Scientist: The target is a DUF982 domain-containing protein: MADKRFATPLYVADGPRMIREIACLEDAIDFLETLREPVNGTVHDTALKACYRAASGLLAIEHGRRAFESFAMMSRLLEDVPPQPWKIPQEAGAGGGAAA

The starting antibody Fv, numbered sequentially along each chain, is: VH: QVQLQQSDAELVKPGASVKISCKASGYDFTLLSMHWAKQKPEQGLEWIGYISPYRGETKYNEKFKGKATLTADKSSSTAYMQLNSLTSEDSAVYFCKRYFLDHWGQGTTLTVSS VL: DIQMTQSPASLSVSVGETVTITCRASENINNFLAWYQQKQGKSPQLLVYAADLLEDGVPSRFSGSGSGTQYSLKINSLQSEDFGSYYCQHTYSFPHTFGGGTRLEIK

Computed backbone of the complex, before any changes:
């Protein structure tokens, strides 16, 4: 893959129980194109256009990251998942991400 | 400059299959899903489905499940739609397009003889 | 599936007039609506996305509006190059259905 990675990943809700890591512009675009219950077309499509332009070298990678983050925040999808070592809370959620 | 170049018009007999190609250039083919639409001369547009080259994911309009199969070849930056068991109802112009970024192929006319 | 009801089906107007085309969705589509122009024998071209955002290079006489289930495309001061067919499409959920189209003809 071309280097379209974020300095730090973002984490978003993926359905009612799962958390998805968004680590690069390709991940962001894929999430935006496949989101099943989006809440606002303007915010969604603005983020998608920014991510695409960043992935094409027309904007900085971090500009695309900020646009996606704003989309996720305004859509109430953004998860506050700090980087965690291998110590993860037991059971539920173990596959999708760190405890809150 | 982004371009989506589709394969030439096809004239085929009922019951045959056809594979329409859509060659992308001017952007990273893996970044965006490729969508397909059908248009009959006197009717509107119907969305057929999409393929994402990034993850290989496909989605189909239920009306076209079993009729259409979407594939992609990353090495040639080409998306394909195969249409099976053709009937006169499949005679139409078929378009590939990127999601909302307004790049449509020029269209491929399919004529299924009676 | 979300149905898109587009009206009128056809319209005969003169250059310089103002035209409004409407699309009604069977459910709320949250501004996930695109408008396309298709000239005879050509592929469609995007005019408006996200209900009211004008695509780059599209003349400012085109504008989109609406929310929820009701959306409109307005063409101010119609030009000769604006005749053709117009389609709406929602992209809220799969399948991404199109409206039935509006043929805009010179009077």
């Amino acid at each position: 893959m071309a280097d379209k990675r974020f300095a730090t990943p973002l984490y978003v809700a993926d359905g009612p129980r799962m958390i998805r890591e968004i680590a690069c512009l390709e991940d962001a675009i894929d999430f935006l194109e496949t989101l099943r219950e989006p809440v606002n077309g303007t915010v969604h499509d603005t983020a998608l256009k920014a991510c695409y332009r960043a992935a094409s070298g027309l904007l900085a990678i971090e500009h695309g990251r900020r646009a996606f983050e704003s989309f996720a925040m305004m859509s109430r999808l953004l998860e506050d998942v700090p980087p965690q070592p291998w110590k993860i809370p037991q059971e539920a959620g173990a596959g999708g991400g760190a405890a809150a | 400059q982004v371009q989506l170049q589709q394969s030439d018009a096809e004239l085929v007999k009922p019951g045959a299959s056809v594979k329409i190609s859509c060659k992308a250039s001017g952007y990273d083919f893996t970044l965006l899903s490729m969508h397909w639409a059908k248009q009959k001369p006197e009717q509107g547009l119907e969305w057929i489905g999409y393929i994402s080259p990034y993850r290989g994911e496909t989605k189909y309009n239920e009306k076209f499940k079993g009729k259409a199969t979407l594939t992609a070849d990353k090495s040639s930056s080409t998306a394909y739609m195969q249409l099976n068991s053709l009937t006169s109802e499949d005679s139409a112009v078929y378009f590939c397009k990127r999601y909302f970024l307004d790049h449509w192929g020029q269209g491929t006319t399919l004529t299924v003889s009676s | 599936d979300i149905q898109m009801t587009q009206s009128p089906a056809s319209l005969s107007v003169s250059v310089g007039e103002t035209v409004t085309i409407t699309c009604r969705a069977s459910e709320n589509i949250n501004n996930f609506l695109a408008w396309y122009q298709q000239k005879q024998g050509k592929s469609p071209q995007l005019l408006v996305y996200a209900a009211d955002l004008l695509e780059d290079g599209v003349p400012s006489r085109f504008s989109g509006s609406g929310s929820g289930t009701q959306y409109s495309l307005k063409i101010n001061s119609l030009q000769s190059e604006d005749f053709g067919s117009y389609y709406c499409q929602h992209t809220y959920s799969f399948p991404h259905t199109f409206g039935g189209g509006t043929r805009l003809e010179i009077k």

All structures and changes in binding here are computed, and none has been checked by measurement.

What happens with heavy-chain S52N and light-chain F32K?

Colleague: Predicted affinity is much lower. Originally, heavy-chain Ser52 in CDR-H2 grazes target Asp30, and light-chain Phe32 in CDR-L1 rests against target Pro38, Asn40, Gly41 and His44. The candidate has no reliable pose, so contacts cannot explain the drop.

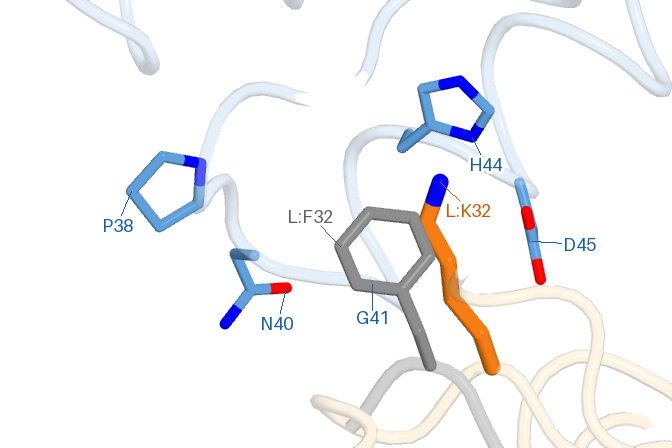
Light-chain F32K near target Pro38, Gly41 and His44, with the old side chain gray, the new one orange and target residues blue. Throughout, dashed lines are the polar contacts of just the one model drawn; a bond that most other predictions lack is treated as absent in the text.

Scientist: And heavy-chain Y54R with light-chain F32K/A50G?

Colleague: Predicted affinity is higher, making this the current lead. In CDR-H2, Arg54 trades tyrosine's hydrogen bond to target Asp27 for a salt bridge with Asp30 and a bond to the Glu26 backbone, plausibly suiting that acidic patch. In CDR-L2, alanine's packing on target Asp45 gives way to hydrogen bonds from the Gly50 backbone to Thr42 and Asp45. Light-chain Lys32 packs only against target Gly41. No substitution can be credited alone.

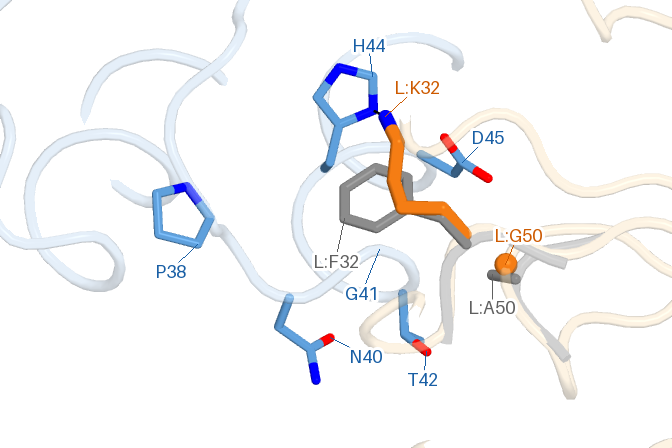
Light-chain F32K/A50G beside target Gly41, Thr42 and Asp45.

Scientist: What about heavy-chain R55Q/F100D with light-chain N31T?

Colleague: Predicted affinity ends up far lower. Heavy-chain Gln55 loses arginine's salt bridge to target Asp30. In CDR-H3, Asp100 touches target Tyr52, giving up phenylalanine's packing on Leu48 and Lys49. Light-chain Thr31 keeps a hydrogen bond to target Thr42 and adds backbone bonds, so the heavy-chain losses look likelier causes.

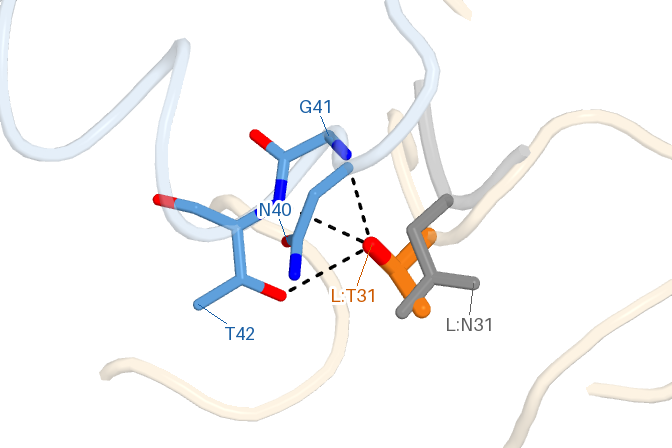
Light-chain N31T beside target Gly41 and Thr42.

Scientist: Heavy-chain R54K with light-chain Y49I?

Colleague: The pair has lower predicted affinity. Heavy-chain Lys54 stays positive but only brushes target Glu26 and Asp30, perhaps lacking the reach of arginine's broad guanidinium group. In the light-chain framework, Ile49 keeps tyrosine's contact with target Asp45 but loses Lys49.

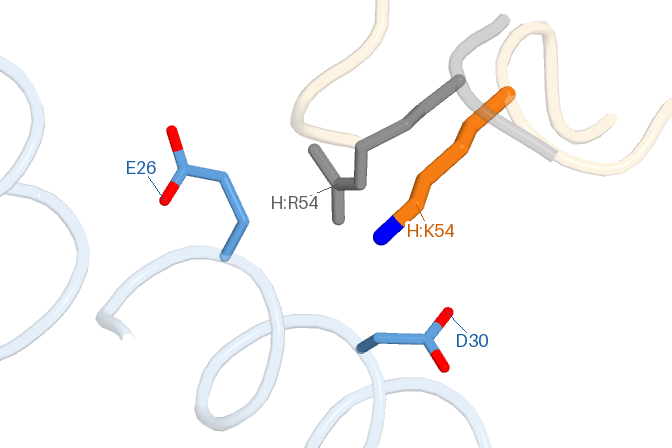
Heavy-chain R54K near target Glu26 and Asp30.

Scientist: How does heavy-chain L31I/S33I/E57Y fare?

Colleague: Its predicted affinity is much lower. In CDR-H1, Ile31 keeps target Ala55 and exchanges Tyr52 for Lys4 and Glu26. Heavy-chain Ile33 merely packs against target Glu33, where serine made hydrogen bonds, possibly leaving that carboxylate poorly satisfied. Heavy-chain position 57 goes from marginal contact to nothing steady.

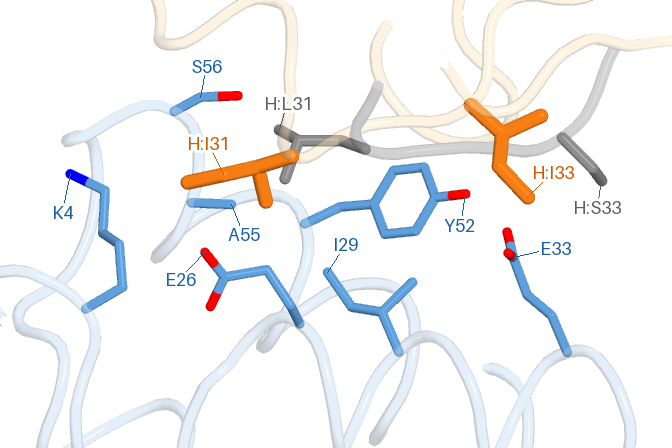
Heavy-chain L31I/S33I with target Lys4, Glu26, Glu33 and Ala55.

Scientist: And heavy-chain E57S/F100Y with light-chain G50N?

Colleague: Again, predicted affinity is far lower. The substitutions alter heavy-chain Phe100, which lay against target Leu48 and Lys49, light-chain Gly50, which bonded to Thr42 and Asp45, and the peripheral heavy-chain Glu57. Without a trustworthy pose, the cause stays open.

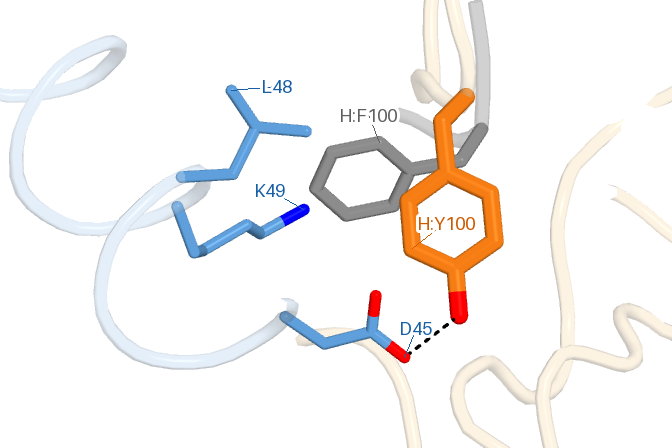
Heavy-chain F100Y near target Asp45, Leu48 and Lys49.

Scientist: What does heavy-chain Y99G with light-chain D52S do?

Colleague: It gives higher predicted affinity and becomes the current lead. In CDR-H3, Gly99 gives up tyrosine's packing against target Glu33 and Leu48, while light-chain position 52 skims target Thr42 before and after. Elsewhere, heavy-chain Arg55 gains target Thr34, and heavy-chain Arg98 moves its hydrogen bond from Tyr52 to Ser56. Glycine may let the loop settle differently, but the contacts don't clearly explain the gain.

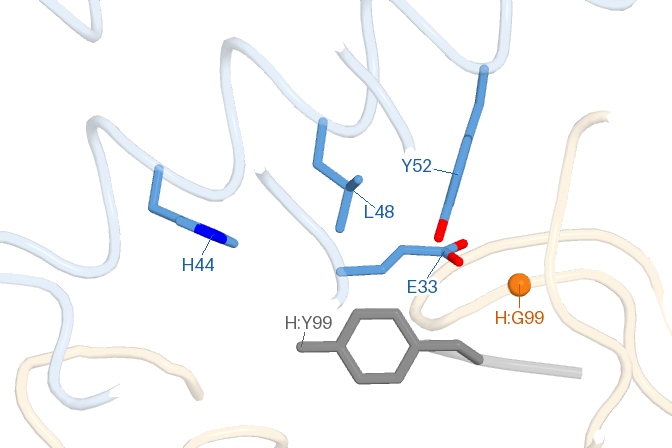
Heavy-chain Y99G with target Glu33, Leu48 and Tyr52.

Scientist: Heavy-chain L31V with light-chain G50Y?

Colleague: Predicted affinity drops much lower. Heavy-chain Val31 retains target Glu26 but loses Lys4 and Ala55. Light-chain Tyr50 puts a ring against target Thr42 and Asp45, where glycine's backbone bonded. Light-chain Asn30 also loses its bonds to the target's Pro38 and Gly41, suggesting that bulk displaces the light chain.

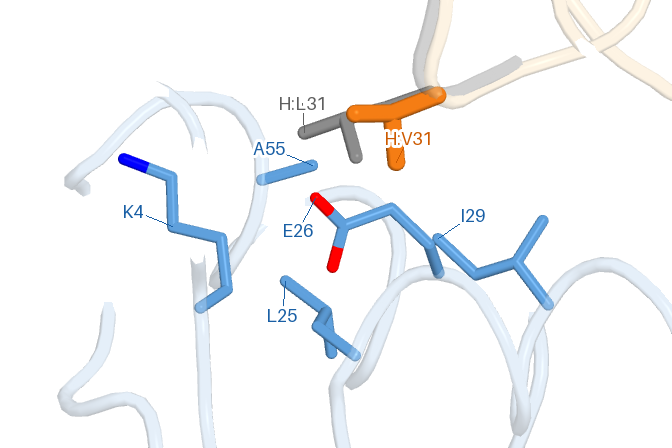
Heavy-chain L31V with target Lys4, Glu26 and Ala55.

Scientist: What about heavy-chain L31Y/R98L with light-chain Y49P?

Colleague: This candidate's predicted affinity is far lower. Heavy-chain Tyr31 keeps leucine's packing and adds hydrogen bonds to target Ala2 and Glu26. However, heavy-chain Leu98 cannot make arginine's bond to target Ser56, and light-chain Pro49 loses the ring's packing on Asp45 and Lys49. Those losses may outweigh the additions.

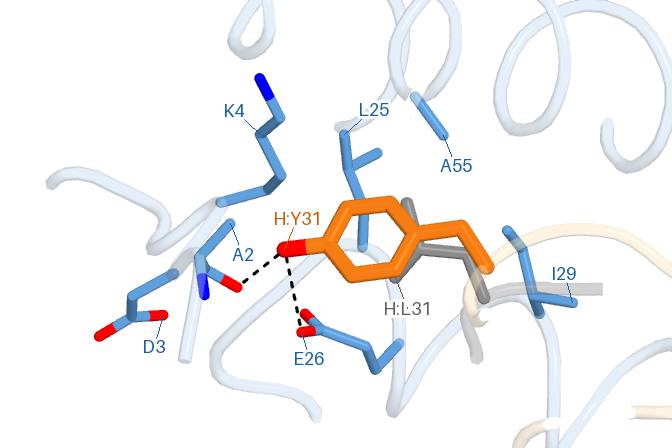
Heavy-chain L31Y with target Ala2, Lys4, Glu26 and Ala55.

Scientist: And heavy-chain L31I/L32V with light-chain D56N?

Colleague: Predicted affinity is higher, and this is now the current lead. Heavy-chain Ile31 extends leucine's contacts to target Leu25 and Ile29, a nonpolar patch that may suit its branched shape. Heavy-chain Val32 stays against target Tyr52, and heavy-chain Asp28 gains a salt bridge to Lys4. In CDR-L2, Asn56 surrenders a salt bridge to target Arg53. Since L31I also appeared in a losing candidate, its companions evidently matter.

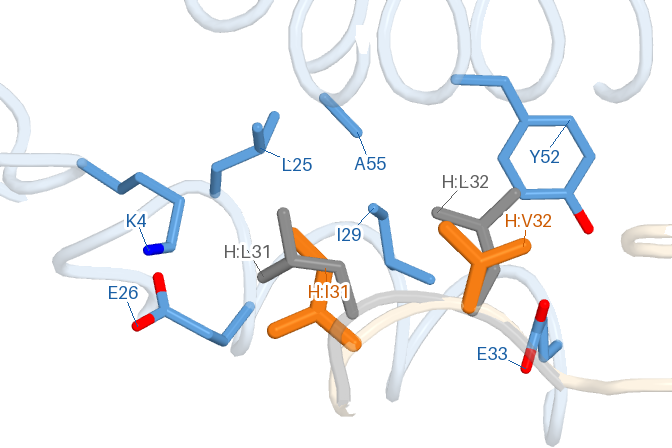
Heavy-chain L31I/L32V with target Leu25, Ile29 and Tyr52.

Scientist: Heavy-chain V32G/R54N with light-chain L33K?

Colleague: Here predicted affinity is lower. Heavy-chain Gly32 has no side chain to set against target Tyr52. Neutral heavy-chain Asn54 hydrogen-bonds to target Glu26 but forfeits the salt bridges arginine now makes with Asp27 and Asp30. Light-chain position 33 loses only a faint contact with target Asp45.

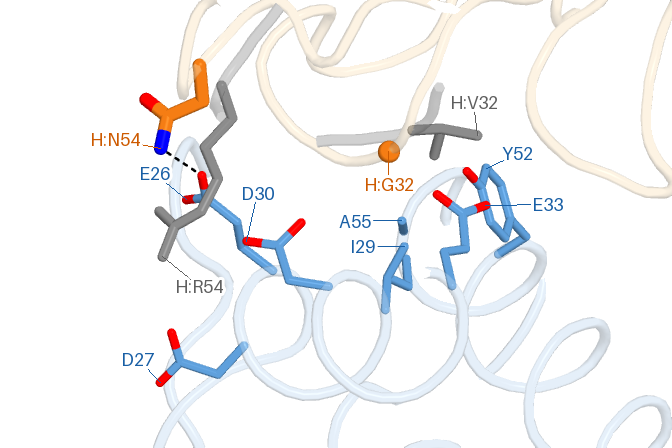
Heavy-chain V32G/R54N with target Glu26, Asp27, Asp30 and Tyr52.

Scientist: How about heavy-chain R54K/D102F with light-chain Y49A?

Colleague: Much lower predicted affinity results. Heavy-chain Lys54 again fails to reproduce arginine's salt bridges. In CDR-H3, Phe102 removes aspartate's salt bridge to target Lys49, and light-chain Ala49 removes the ring lying against it, so that lysine loses both charged and nonpolar partners.

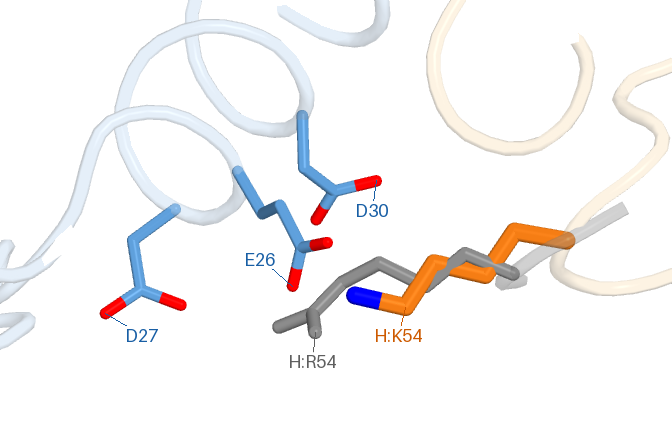
Heavy-chain R54K near target Glu26, Asp27 and Asp30.

Scientist: And heavy-chain R54Y/G99H with light-chain T91V?

Colleague: Predicted affinity is far lower. The restored heavy-chain Tyr54 packs against target Glu26 and Asp30 without charge pairing. Heavy-chain His99 only grazes target Tyr52, while neighbouring Arg98 loses its bond to that residue's backbone. In CDR-L3, Val91 loses threonine's slight contact with target Asp45.

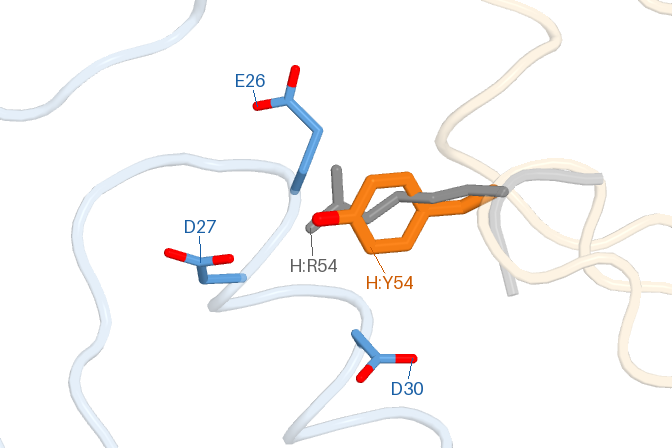
Heavy-chain R54Y near target Glu26, Asp27 and Asp30.

Scientist: What comes of heavy-chain I31L/V32I with light-chain K32Y?

Colleague: Predicted affinity is about the same, so the current lead stays. Heavy-chain Leu31 lets go of target Leu25 and Ile29, while heavy-chain Ile32 holds Tyr52. Light-chain Tyr32 loses the salt bridge lysine now makes with target Asp45, but keeps a hydrogen bond to His44 and adds one to the Val39 backbone. Gains and losses may cancel.

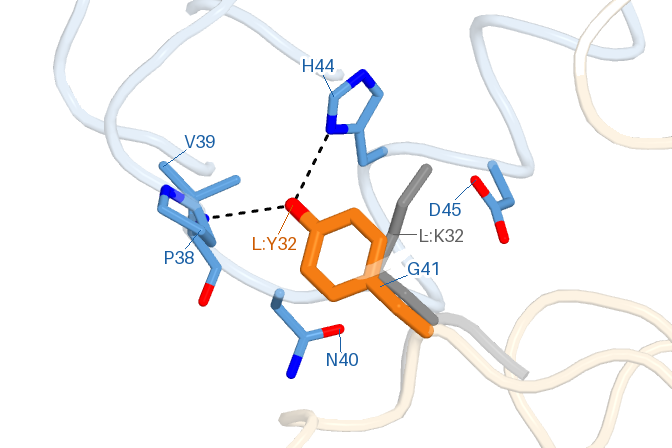
Light-chain K32Y with target Val39, His44 and Asp45.

Scientist: Heavy-chain I31V with light-chain N31S/G50L?

Colleague: These leave predicted affinity much lower. The shorter heavy-chain Val31 misses target Leu25 and Ile29. Light-chain Ser31 loses asparagine's contacts with target Gly41 and Thr42. Light-chain Leu50 replaces glycine's backbone bonds with packing against Thr42 and Asp45, again hinting at little room there.

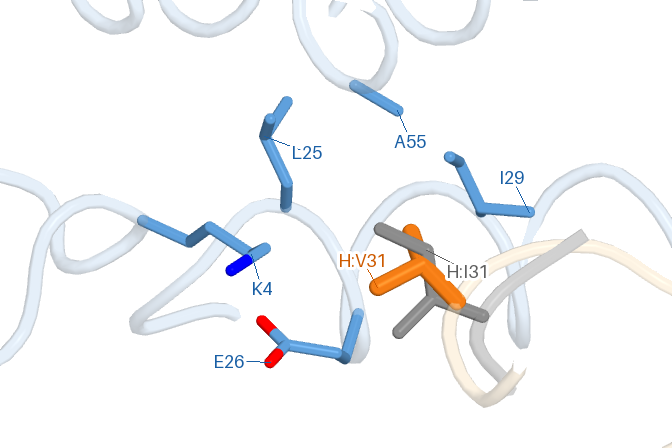
Heavy-chain I31V with target Leu25, Glu26 and Ile29.

Scientist: And light-chain N31K/L53G/N56D?

Colleague: Predicted affinity is essentially unchanged, and the current lead is kept. Light-chain Lys31 still touches target Gly41 but loses the bond to Thr42, and light-chain Gly53 abandons Thr42 and Thr46. Light-chain Asp56 restores the salt bridge to target Arg53, which may compensate.

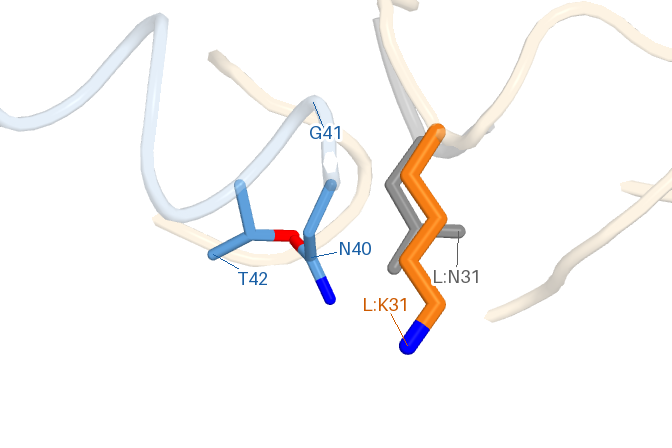
Light-chain N31K beside target Gly41 and Thr42.

Scientist: What about heavy-chain G99I with light-chain S52R?

Colleague: Predicted affinity is lower. Neither new side chain does more than skim the target, at Tyr52 and Thr42 respectively. Heavy-chain Arg98 and Phe100 both lose hydrogen bonds to target Tyr52, and Phe100 moves from Glu33 toward Asp45. As with histidine, a side chain at heavy-chain position 99 may shift the loop.

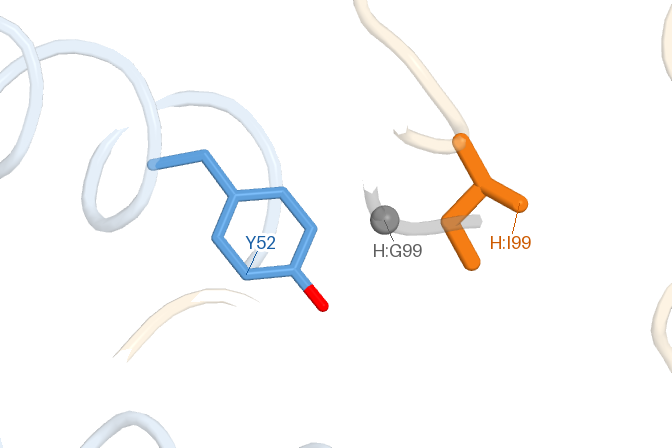
Heavy-chain G99I near target Tyr52, with the old binder overlaid on the new pose.

Scientist: Which candidate is best overall?

Colleague: The one combining heavy-chain L31I/L32V/Y54R/Y99G with light-chain F32K/A50G/D52S/D56N. Its predicted affinity is far higher than the start's, and its interface is confidently modelled.

Its sequence is: VH: QVQLQQSDAELVKPGASVKISCKASGYDFTIVSMHWAKQKPEQGLEWIGYISPRRGETKYNEKFKGKATLTADKSSSTAYMQLNSLTSEDSAVYFCKRGFLDHWGQGTTLTVSS VL: DIQMTQSPASLSVSVGETVTITCRASENINNKLAWYQQKQGKSPQLLVYGASLLENGVPSRFSGSGSGTQYSLKINSLQSEDFGSYYCQHTYSFPHTFGGGTRLEIK

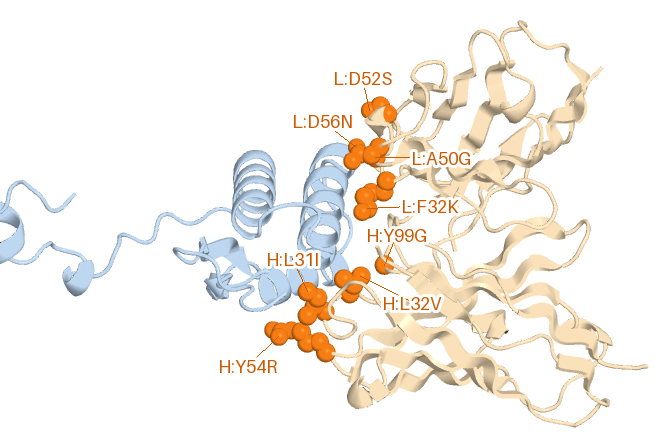
The final complex, with the target pale blue, the binder pale orange and side chains differing from the start as orange spheres.

Scientist: So what does this target want from a binder?

Colleague: Substitutions always came in groups, so individual preferences are inferences. The predictions favor arginines at heavy-chain 54 and 55, facing the target's acidic Asp27, Asp30 and Glu33, with heavy-chain Ser33 hydrogen-bonding to Glu33. They favor isoleucine or leucine at heavy-chain 31, and an aliphatic residue at 32 against target Tyr52. In CDR-H3, they favor Arg98 for hydrogen bonds, Phe100 against target Leu48, and Asp102 pairing with target Lys49.

On the light chain, they favor Tyr49 against that same lysine, Asn30 bonding to the target's Pro38 to Gly41 loop, and lysine or tyrosine at 32 near His44. Glycine is favored at light-chain 50 and heavy-chain 99, where room seems to matter more than added contact. The predictions argue against bulk at those glycines, against replacing heavy-chain Arg54 even with lysine, and against stripping target Glu33 or Lys49 of their partners.